The target is the mercuric transport protein periplasmic component from Betaproteobacteria, and the binder is a nanobody.

Target sequence: MRNILMIAATNLWVSVALAGAPQTVTLDVKNMYCDLCPVTVRKSLEHVPGVAEAKVDFAQKTATVKFDPDRATAAVLVKATTDAGFPSAVHK
Starting nanobody, numbered sequentially from its first residue: QVQLQESGGGLVQAGGSLRLSCAASGIVSRKSVRAWYRQTPGKQRERIAIINANGKTYYVDSVKGRFTISRDDAKNTMYLQMNSLIPEDTAVYYCNLLQAIDGDVYNFWGRGTQVTVSS

Computed backbone of the complex, before any changes:
């Protein structure tokens, strides 16, 4: 029990190390009026260090991004799509 | 590697017309998507016109009816015909090309050309 509590504290420390657990943000994305637009937006997000997954909804004009908050921020994601020609903003 | 070069910019009086050209060098797919953007100092680049591979076009409201995007795939060139120009059209104009090759998408930008519309 006492050694298990030390392991549990280590597990709590491991849980703190996972405090950068993936976050998800949805972006409203402009300019998605072309056949290659969705894949261009997705690739621009996937190239950001710390992004685990990006899914683009062409009909809703959104991108949903799962990322490590220790490596990326919503502002960096918005910049990535914007620099690719697709201004975006965090969906409220 | 694709390189884009705009031409046809310059100074024009309000109410006048200009035709911008964008020549692409390198391997360009007929399925490429082509666009014109513009940027004024201190503002984001704005996409003003786009033409898909099938010829379908979209324009922002501020240029619709005045500007026409077109493409000539045999010459690897796209165009922007700008009519009824107003001072608010003053900007650097960039051509843009998207293409997919072997499952990857590539996004190319020109260096820009200045258009200045005087009243």
């Amino acid at each position: 029990m006492r050694n298990i509590l030390m392991i549990a504290a280590t597990n709590l420390w491991v849980s703190v190390a996972l405090a950068g657990a993936p976050q998800t943000v949805t972006l409203d994305v402009k300019n998605m009026y072309c056949d290659l637009c969705p894949v261009t937006v997705r690739k621009s997000l996937e190239h950001v260090p710390g992004v685990a997954e990006a899914k683009v909804d062409f009909a809703q004009k959104t991108a949903t991004v799962k990322f490590d908050p220790d490596r990326a921020t919503a502002a960096v994601l918005v910049k990535a799509t914007t620099d690719a020609g697709f201004p975006s903003a965090v969906h409220k | 590697q694709v390189q884009l070069q705009e031409s046809g910019g310059g100074l024009v009086q309000a109410g006048g017309s200009l035709r911008l050209s964008c020549a692409a060098s390198g391997i360009v797919s007929r399925k490429s998507v082509r666009a014109w953007y513009r940027q004024t100092p201190g503002k984001q680049r704005e996409r003003i016109a786009i033409i898909n591979a099938n010829g379908k076009t979209y324009y922002v409201d501020s240029v619709k009816g005045r500007f026409t995007i077109s493409r000539d795939d045999a010459k690897n060139t796209m165009y922007l015909q700008m009519n009824s120009l107003i001072p608010e059209d003053t900007a650097v104009y960039y051509c843009n090309l998207l293409q997919a090759i072997d499952g990857d998408v590539y996004n190319f930008w020109g260096r820009g050309t200045q258009v200045t519309v005087s009243s």

The structures here, and the verdicts on which variant binds better or worse, are computer predictions that no experiment has confirmed.

Problem: The starting design is the first template. Y58S + A100V trims an aromatic side chain in CDR2 and enlarges a small one in CDR3. Does the variant bind better, worse or about the same?

Solution: The modelled interaction stays about as strong, so the template is kept. Tyr58 of the binder packs against the target's Tyr33, and Ser58 finds no lasting partner. Ala100 only grazes the target's Leu36, whereas Val100 packs against it. The salt bridge from the binder's Asp104 to the target's Lys43 also disappears. The added nonpolar contact may offset the losses.

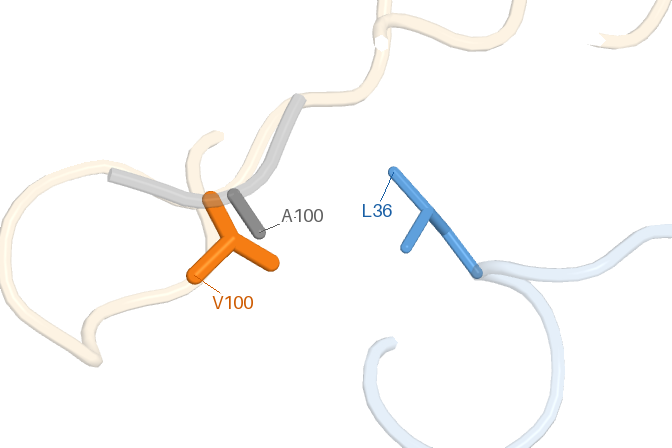
Close-up of A100V beside the target's Leu36, with the old side chain in gray, the new one in orange and the target in blue. These views use one predicted model apiece and draw its polar contacts as dashes; only those that persist from model to model count as bonds in the text.

Problem: V33I + I50H + L98F + V105I changes four nonpolar residues across the three CDRs, three of them to larger nonpolar ones and one to histidine. What happens to binding?

Solution: This variant is expected to be a much weaker binder, and the template stands. Most packing survives: Ile33 still meets the target's Cys34 and Leu36, Ile105 still covers Val39, Thr40 and Lys43, and Phe98 adds Cys34 and Phe86 to the Leu36 and Thr40 that Leu98 touches. His50, however, packs on Tyr33 where Ile50 packs on Cys34, and the binder's Asn52 loses its hydrogen bond to the backbone of the target's Asp35. That lost bond may contribute, but the contacts do not account for so large a drop.

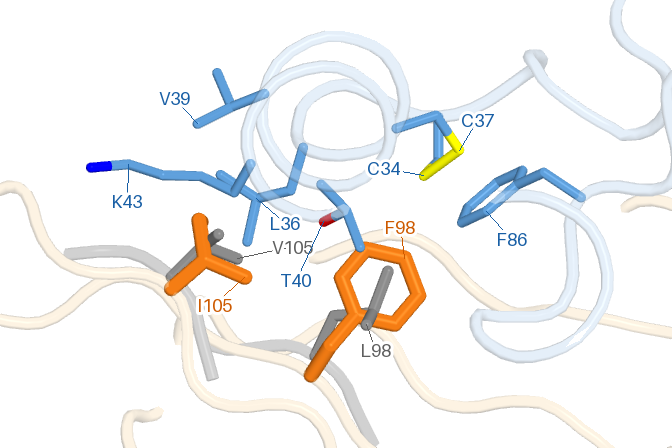
Close-up of L98F and V105I, with the target's Cys34, Leu36, Cys37, Val39, Thr40, Lys43 and Phe86.

Problem: I50L + N52I + Y58L + L98T places three nonpolar side chains in CDR2 and a small polar one in CDR3. Is this a gain?

Solution: The modelled interaction gets much weaker, and the template does not change. No reliable placement emerges for the variant, so only the old contacts can be read. In the template, Ile50 packs on the target's Cys34, Tyr58 on Tyr33, and Leu98 on Leu36 and Thr40, while Asn52 touches Cys34 and hydrogen-bonds to the backbone of Asp35. An isoleucine side chain cannot make that hydrogen bond, which is one likely cost among four simultaneous changes.

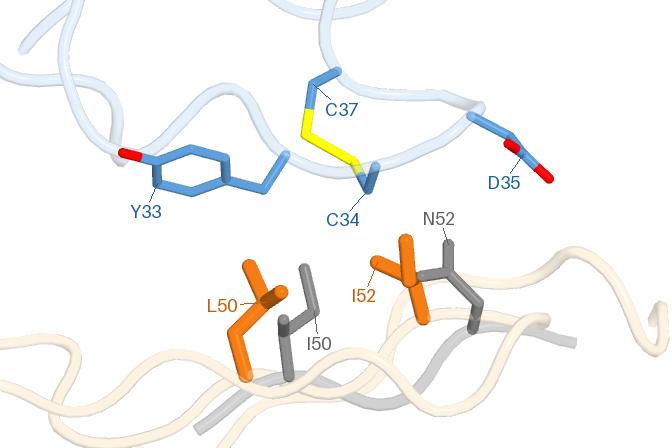
Close-up of I50L and N52I, with the target's Tyr33, Cys34, Asp35 and Cys37.

Problem: V33I + N52V pairs a slightly longer nonpolar residue in CDR1 with a nonpolar replacement for asparagine in CDR2. How does the variant compare?

Solution: It is expected to be a much weaker binder, so neither mutation is kept. Val33 packs on the target's Cys34 and Leu36, and Asn52 holds the backbone of Asp35 through a hydrogen bond. The variant's own contacts cannot be modelled with confidence. Valine's side chain has no hydrogen-bonding group, so losing the link to Asp35 is a plausible part of the problem.

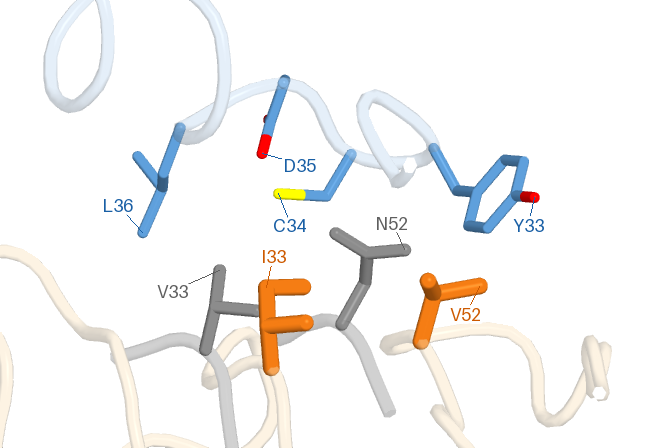
Close-up of V33I and N52V, with the target's Tyr33, Cys34, Asp35 and Leu36.

Problem: V33A + V105W shrinks a CDR1 side chain and greatly enlarges one in CDR3. Do the two balance out?

Solution: No; predicted binding becomes much weaker, and the template remains. Val33 covers the target's Cys34 and Leu36, while Val105 sits against Val39, Thr40 and Lys43. Where Ala33 and Trp105 would settle is unclear. Alanine offers less surface and tryptophan needs far more room, so a poor fit is a reasonable guess, though the pair cannot be separated.

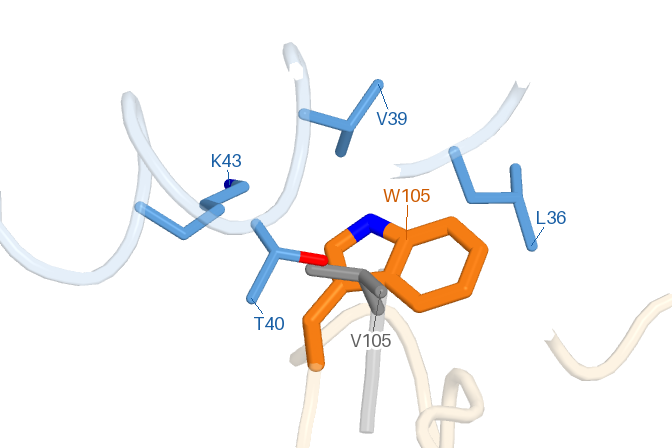
Close-up of V105W, with the target's Leu36, Val39, Thr40 and Lys43.

Problem: V33L + D104R + V105A + N107D alters one CDR1 residue and three in CDR3, including a reversal of charge. Which way does binding move?

Solution: The variant is expected to be a much weaker binder, and the template carries on. Asp104 of the binder forms a salt bridge with the target's Lys43; Arg104 would bring a second positive charge there, which probably hurts. Val33 and Val105 supply nonpolar packing, and Asn107 hydrogen-bonds to the backbone of Ala84. With no dependable model of the variant, the four effects stay entangled.

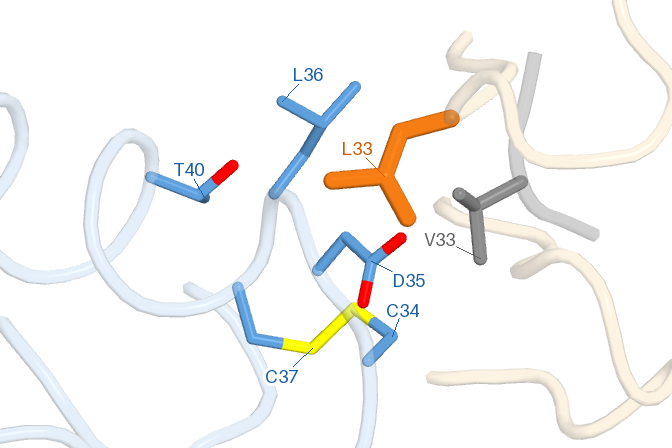
Close-up of V33L, with the target's Cys34, Asp35, Leu36, Cys37 and Thr40.

Problem: L98Q + V105F exchanges a nonpolar CDR3 residue for a polar one, and another for an aromatic one. What is the result?

Solution: The modelled interaction is much weaker, leaving the template as it was. Leu98 packs on the target's Leu36 and Thr40, and Val105 on Val39, Thr40 and Lys43. The replacements have no clear position in the model. Glutamine's polar end is probably a poor match for Leu36, but Phe105 may share the blame.

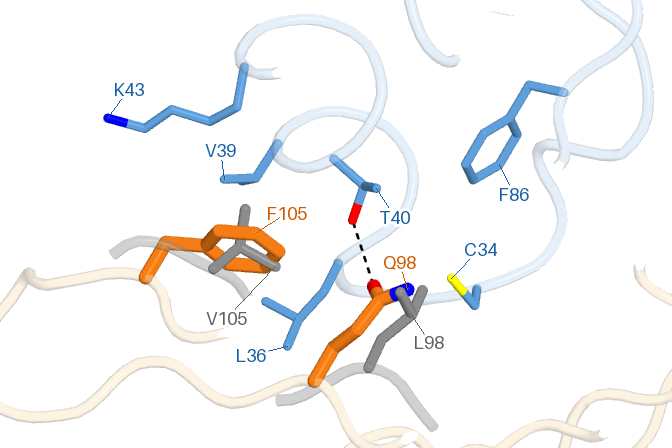
Close-up of L98Q and V105F, with the target's Cys34, Leu36, Val39, Thr40, Lys43 and Phe86.

Problem: L98K + A100N brings a positive charge and a polar side chain into CDR3. Does the target accept them?

Solution: Predicted binding falls sharply, and the template is retained. Leu98 rests on the target's Leu36 and Thr40, with Ala100 just reaching Leu36. The new contacts are unresolved. A charged lysine next to nonpolar Leu36 would likely pay a price for giving up water.

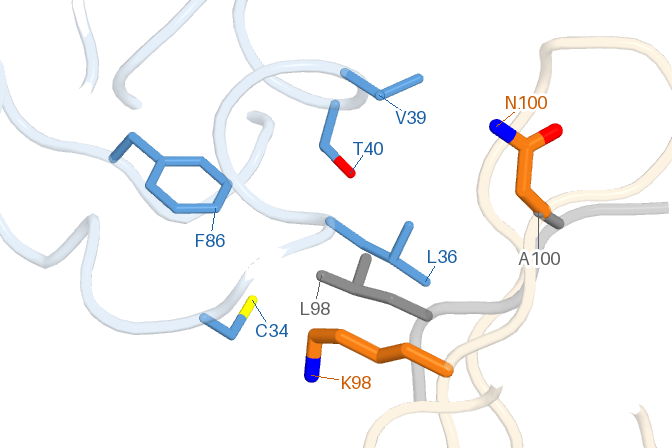
Close-up of L98K and A100N, with the target's Cys34, Leu36, Val39, Thr40 and Phe86.

Problem: K31H + N52L changes a basic residue in CDR1 and a polar one in CDR2. Stronger or weaker?

Solution: Much weaker, according to the prediction, so the template keeps both original residues. Lys31 makes only slight contact with the target's Leu36. Asn52 does more, packing on Cys34 and hydrogen-bonding to the backbone of Asp35. Leucine cannot replace that bond, which may explain part of the loss; the variant's uncertain model says nothing firm about His31.

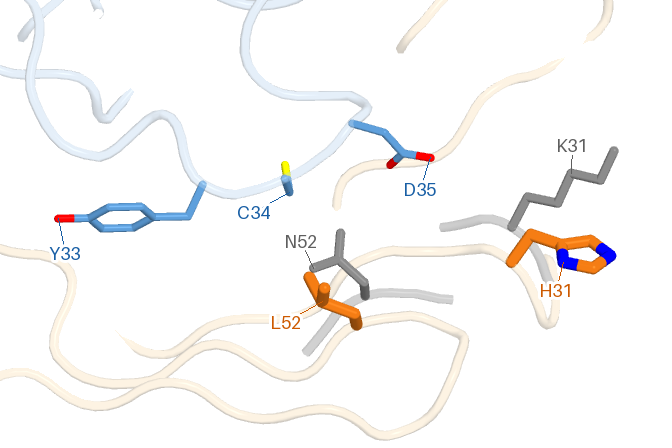
Close-up of K31H and N52L, with the target's Tyr33, Cys34 and Asp35.

Problem: G103F + V105T adds a large aromatic group to CDR3 and makes a neighboring side chain more polar. Is there a benefit?

Solution: The variant is expected to be a much weaker binder, and the template is unchanged. Gly103 brushes the target's Lys43, but Phe103 finds no stable contact. Val105 covers Val39, Thr40 and Lys43, of which Thr105 keeps only Thr40. The hydrogen bond from the binder's Asn52 to the backbone of Asp35 also goes. Threonine is about valine's size but more polar, which may suit Val39 less well.

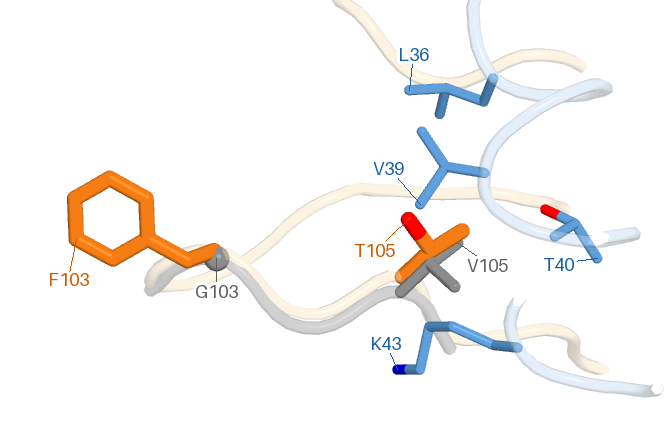
Close-up of G103F and V105T, with the target's Leu36, Val39, Thr40 and Lys43.

Problem: L98Y + Q99F puts two aromatic residues side by side in CDR3. What does the added bulk do?

Solution: The modelled interaction gets much weaker, and the template stays. Leu98 packs on the target's Leu36 and Thr40, while Gln99 lightly touches Leu36. No trustworthy arrangement is found for Tyr98 and Phe99. Both are larger than the residues they replace, so crowding is possible, but the contacts cannot show it.

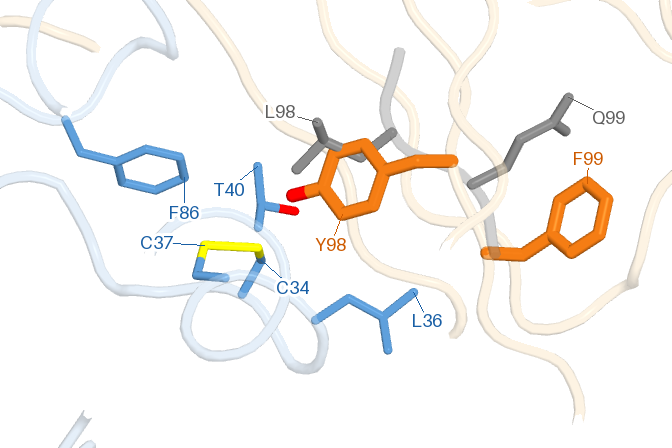
Close-up of L98Y and Q99F, with the target's Cys34, Leu36, Cys37, Thr40 and Phe86.

Problem: S32N + N52E enlarges a polar CDR1 residue and introduces a negative charge in CDR2. How does binding respond?

Solution: The variant is expected to be a stronger binder, and both mutations enter the template. Glu52 keeps what Asn52 had, packing on the target's Cys34 and hydrogen-bonding to the backbone of Asp35, despite sitting near that residue's like charge. Asn32 lightly meets Leu36, which Ser32 does not, and the binder's Ala100 now packs on Leu36 as well. These small additions may help, but the contacts do not show which mutation matters more.

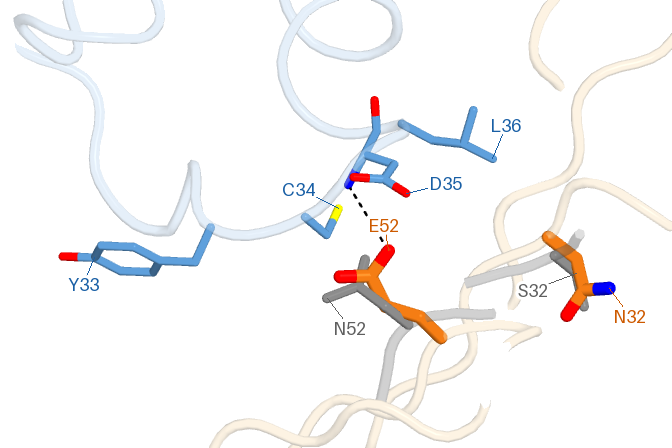
Close-up of S32N and N52E, with the target's Tyr33, Cys34, Asp35 and Leu36.

Problem: N32R + G103V + V105I + N107Y changes one CDR1 residue and three in CDR3 of the updated template. Does it improve further?

Solution: It does not; predicted binding is much weaker, and all four are dropped. In the template, Asn32 and Gly103 make slight contact with the target's Leu36 and Lys43, Val105 packs on Val39, Thr40 and Lys43, and Asn107 hydrogen-bonds to the backbone of Ala84. Each new side chain is larger than the old one, so lack of room is a fair suspicion, without a firm model to test it.

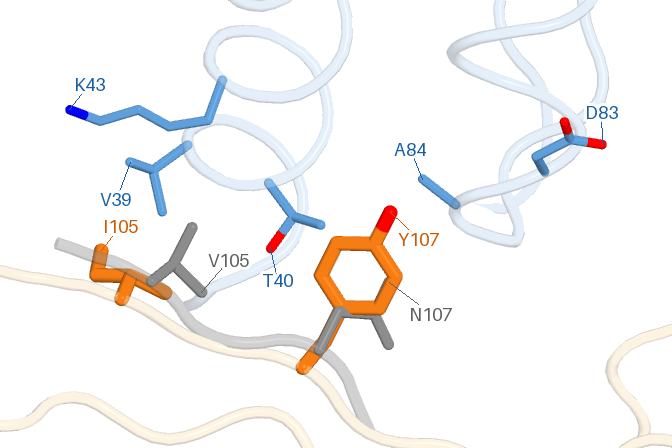
Close-up of V105I and N107Y, with the variant laid onto the earlier design's pose and the target's Val39, Thr40, Lys43, Asp83 and Ala84.

Problem: A100R + V105D places a positive and a negative charge in CDR3. Can the interface use them?

Solution: The modelled interaction becomes much weaker, so the template is not altered. Ala100 packs on the target's Leu36, and Val105 on Val39, Thr40 and Lys43. The variant's contacts are not dependable. Charges beside nonpolar Leu36 and Val39 are probably unfavorable, even with Lys43 close enough to attract an aspartate.

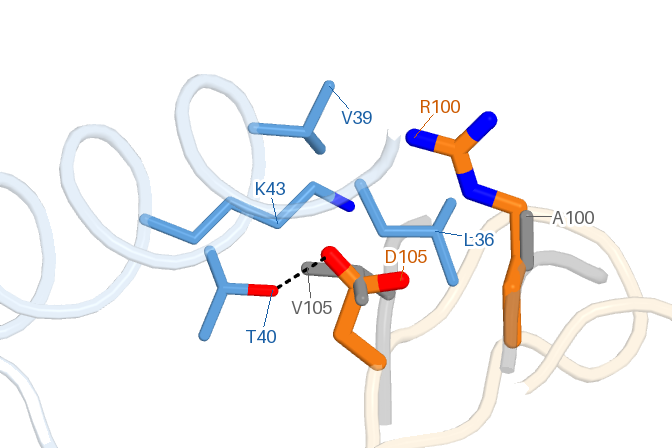
Close-up of A100R and V105D, with the target's Leu36, Val39, Thr40 and Lys43.

Problem: I50F + Q99D puts an aromatic ring in CDR2 and a negative charge in CDR3. What follows?

Solution: This variant is expected to be a stronger binder, and the template takes up both mutations. Ile50 packs on the target's Cys34; Phe50 packs on Cys34 and Tyr33, perhaps because its larger aromatic side chain offers more surface. Asp99 has no steady partner, where Gln99 had a faint one with Leu36. Elsewhere, the binder's Lys31 now packs on Leu36 and its Arg45 hydrogen-bonds to the backbone of Asp83, while Glu52 no longer packs on Cys34.

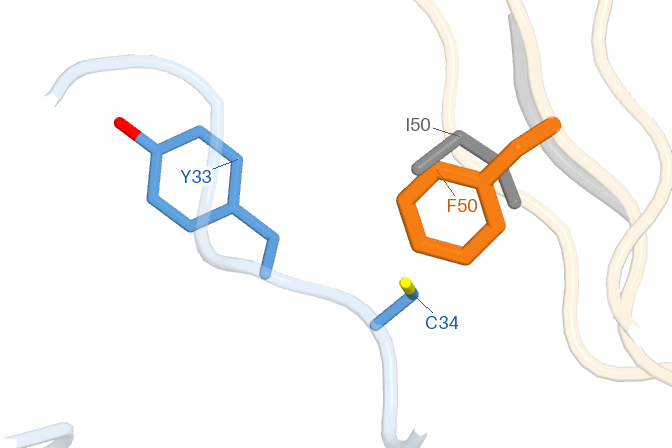
Close-up of I50F, with the target's Tyr33 and Cys34.

Problem: K31H + N54D + Y58K + N107V spans all three CDR regions, altering charge at three positions and polarity at the fourth. Is the new combination better?

Solution: Yes, the modelled interaction gets stronger, and all four mutations join the template. His31 keeps Lys31's packing on the target's Leu36 and adds a hydrogen bond to Asp35. Lys58 packs on Tyr33 as Tyr58 did, Val107 trades a hydrogen bond to the backbone of Ala84 for packing on that residue, and position 54 touches nothing steadily before or after. The binder's Asp104 swaps its salt bridge with Lys43 for a hydrogen bond to His47, and Trp109 replaces Arg45 in bonding to the backbone of Asp83. The new polar link to Asp35 may help, but the credit belongs to the group.

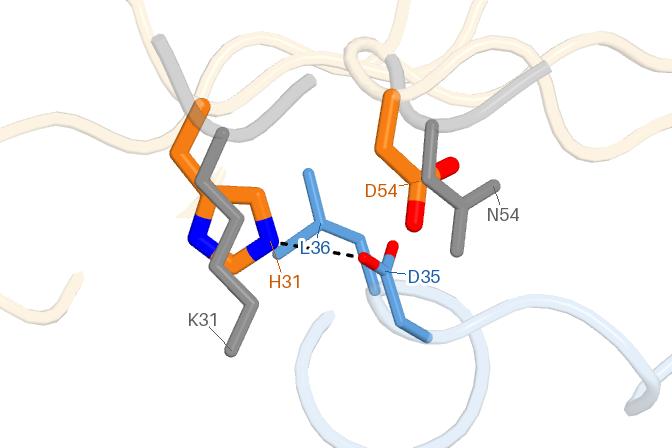
Close-up of K31H and N54D, with the target's Asp35 and Leu36.

Problem: N32S + V33R + E52D + G103E revises two CDR1 residues, shortens an acidic one in CDR2 and adds another acid in CDR3. Where does this lead?

Solution: To a much weaker predicted binder, so the template keeps its residues. Val33 packs on the target's Cys34 and Leu36, where a charged arginine is likely a poor substitute. Glu52 packs on Asp35 and hydrogen-bonds to its backbone, while Asn32 and Gly103 make only light contacts. The variant's placement is too uncertain to divide the loss among the four.

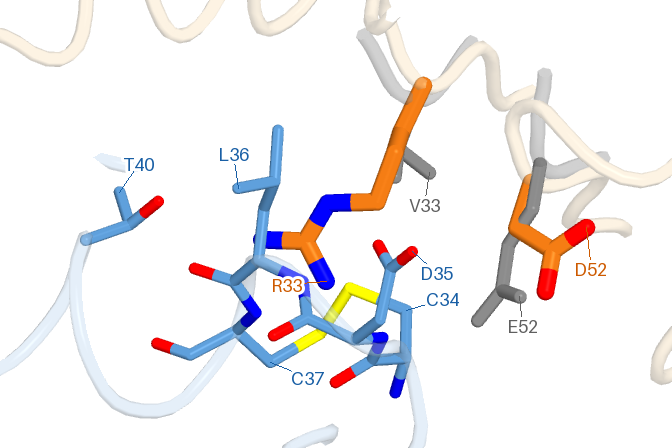
Close-up of V33R and E52D, with the variant laid onto the earlier design's pose and the target's Cys34, Asp35, Leu36, Cys37 and Thr40.

The best design is therefore the template carrying K31H + S32N + I50F + N52E + N54D + Y58K + Q99D + N107V, expected to be a much stronger binder than the starting nanobody.

Final sequence: QVQLQESGGGLVQAGGSLRLSCAASGIVSRHNVRAWYRQTPGKQRERIAFIEADGKTKYVDSVKGRFTISRDDAKNTMYLQMNSLIPEDTAVYYCNLLDAIDGDVYVFWGRGTQVTVSS

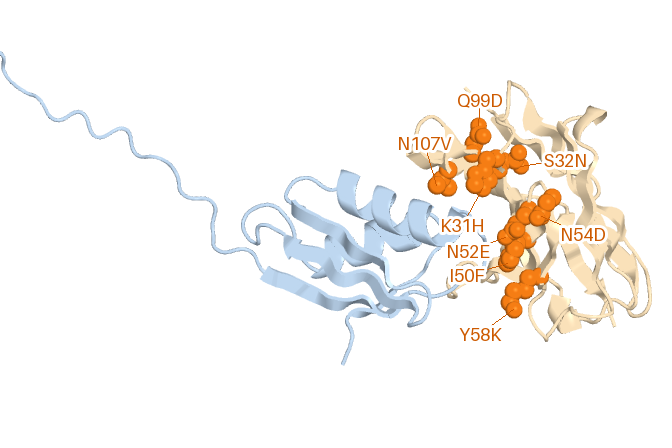
The whole final complex, with the target in pale blue, the binder in pale orange and the side chains that differ from the start as orange spheres.

What does this target want from a binder? The predictions favor a nonpolar core of Val33, Leu98 and Val105 set against the target's Cys34, Leu36, Val39 and Thr40. Every replacement tried at these three positions, whether larger, smaller, polar or charged, came in a much weaker variant. Each had company, so no single swap is proven harmful, but leaving all three alone is the safer choice.

Around that core, the predictions favor an aromatic Phe50 against Tyr33 and Cys34, and a side chain at position 52 that can hydrogen-bond to the backbone of Asp35. Asparagine and glutamate both do so; the nonpolar replacements all appeared in much weaker variants, as did the shorter aspartate. His31 adds a link to Asp35, though it succeeded only in one of its two combinations. At position 100, a small nonpolar residue suits Leu36, and the polar and charged versions fared badly in company.

Other positions are more flexible. Position 58 packs on Tyr33 as tyrosine or lysine, and position 107 can meet Ala84 through a hydrogen bond or nonpolar packing. Asp104 can pair with Lys43 or His47, so an acid fits there better than a positive charge appears to. Gly103 is best left small, since every larger side chain tried there accompanied a steep loss. The framework residues Tyr37, Gln44, Arg47 and Trp109 also touch the target, but none was varied, so their importance remains open.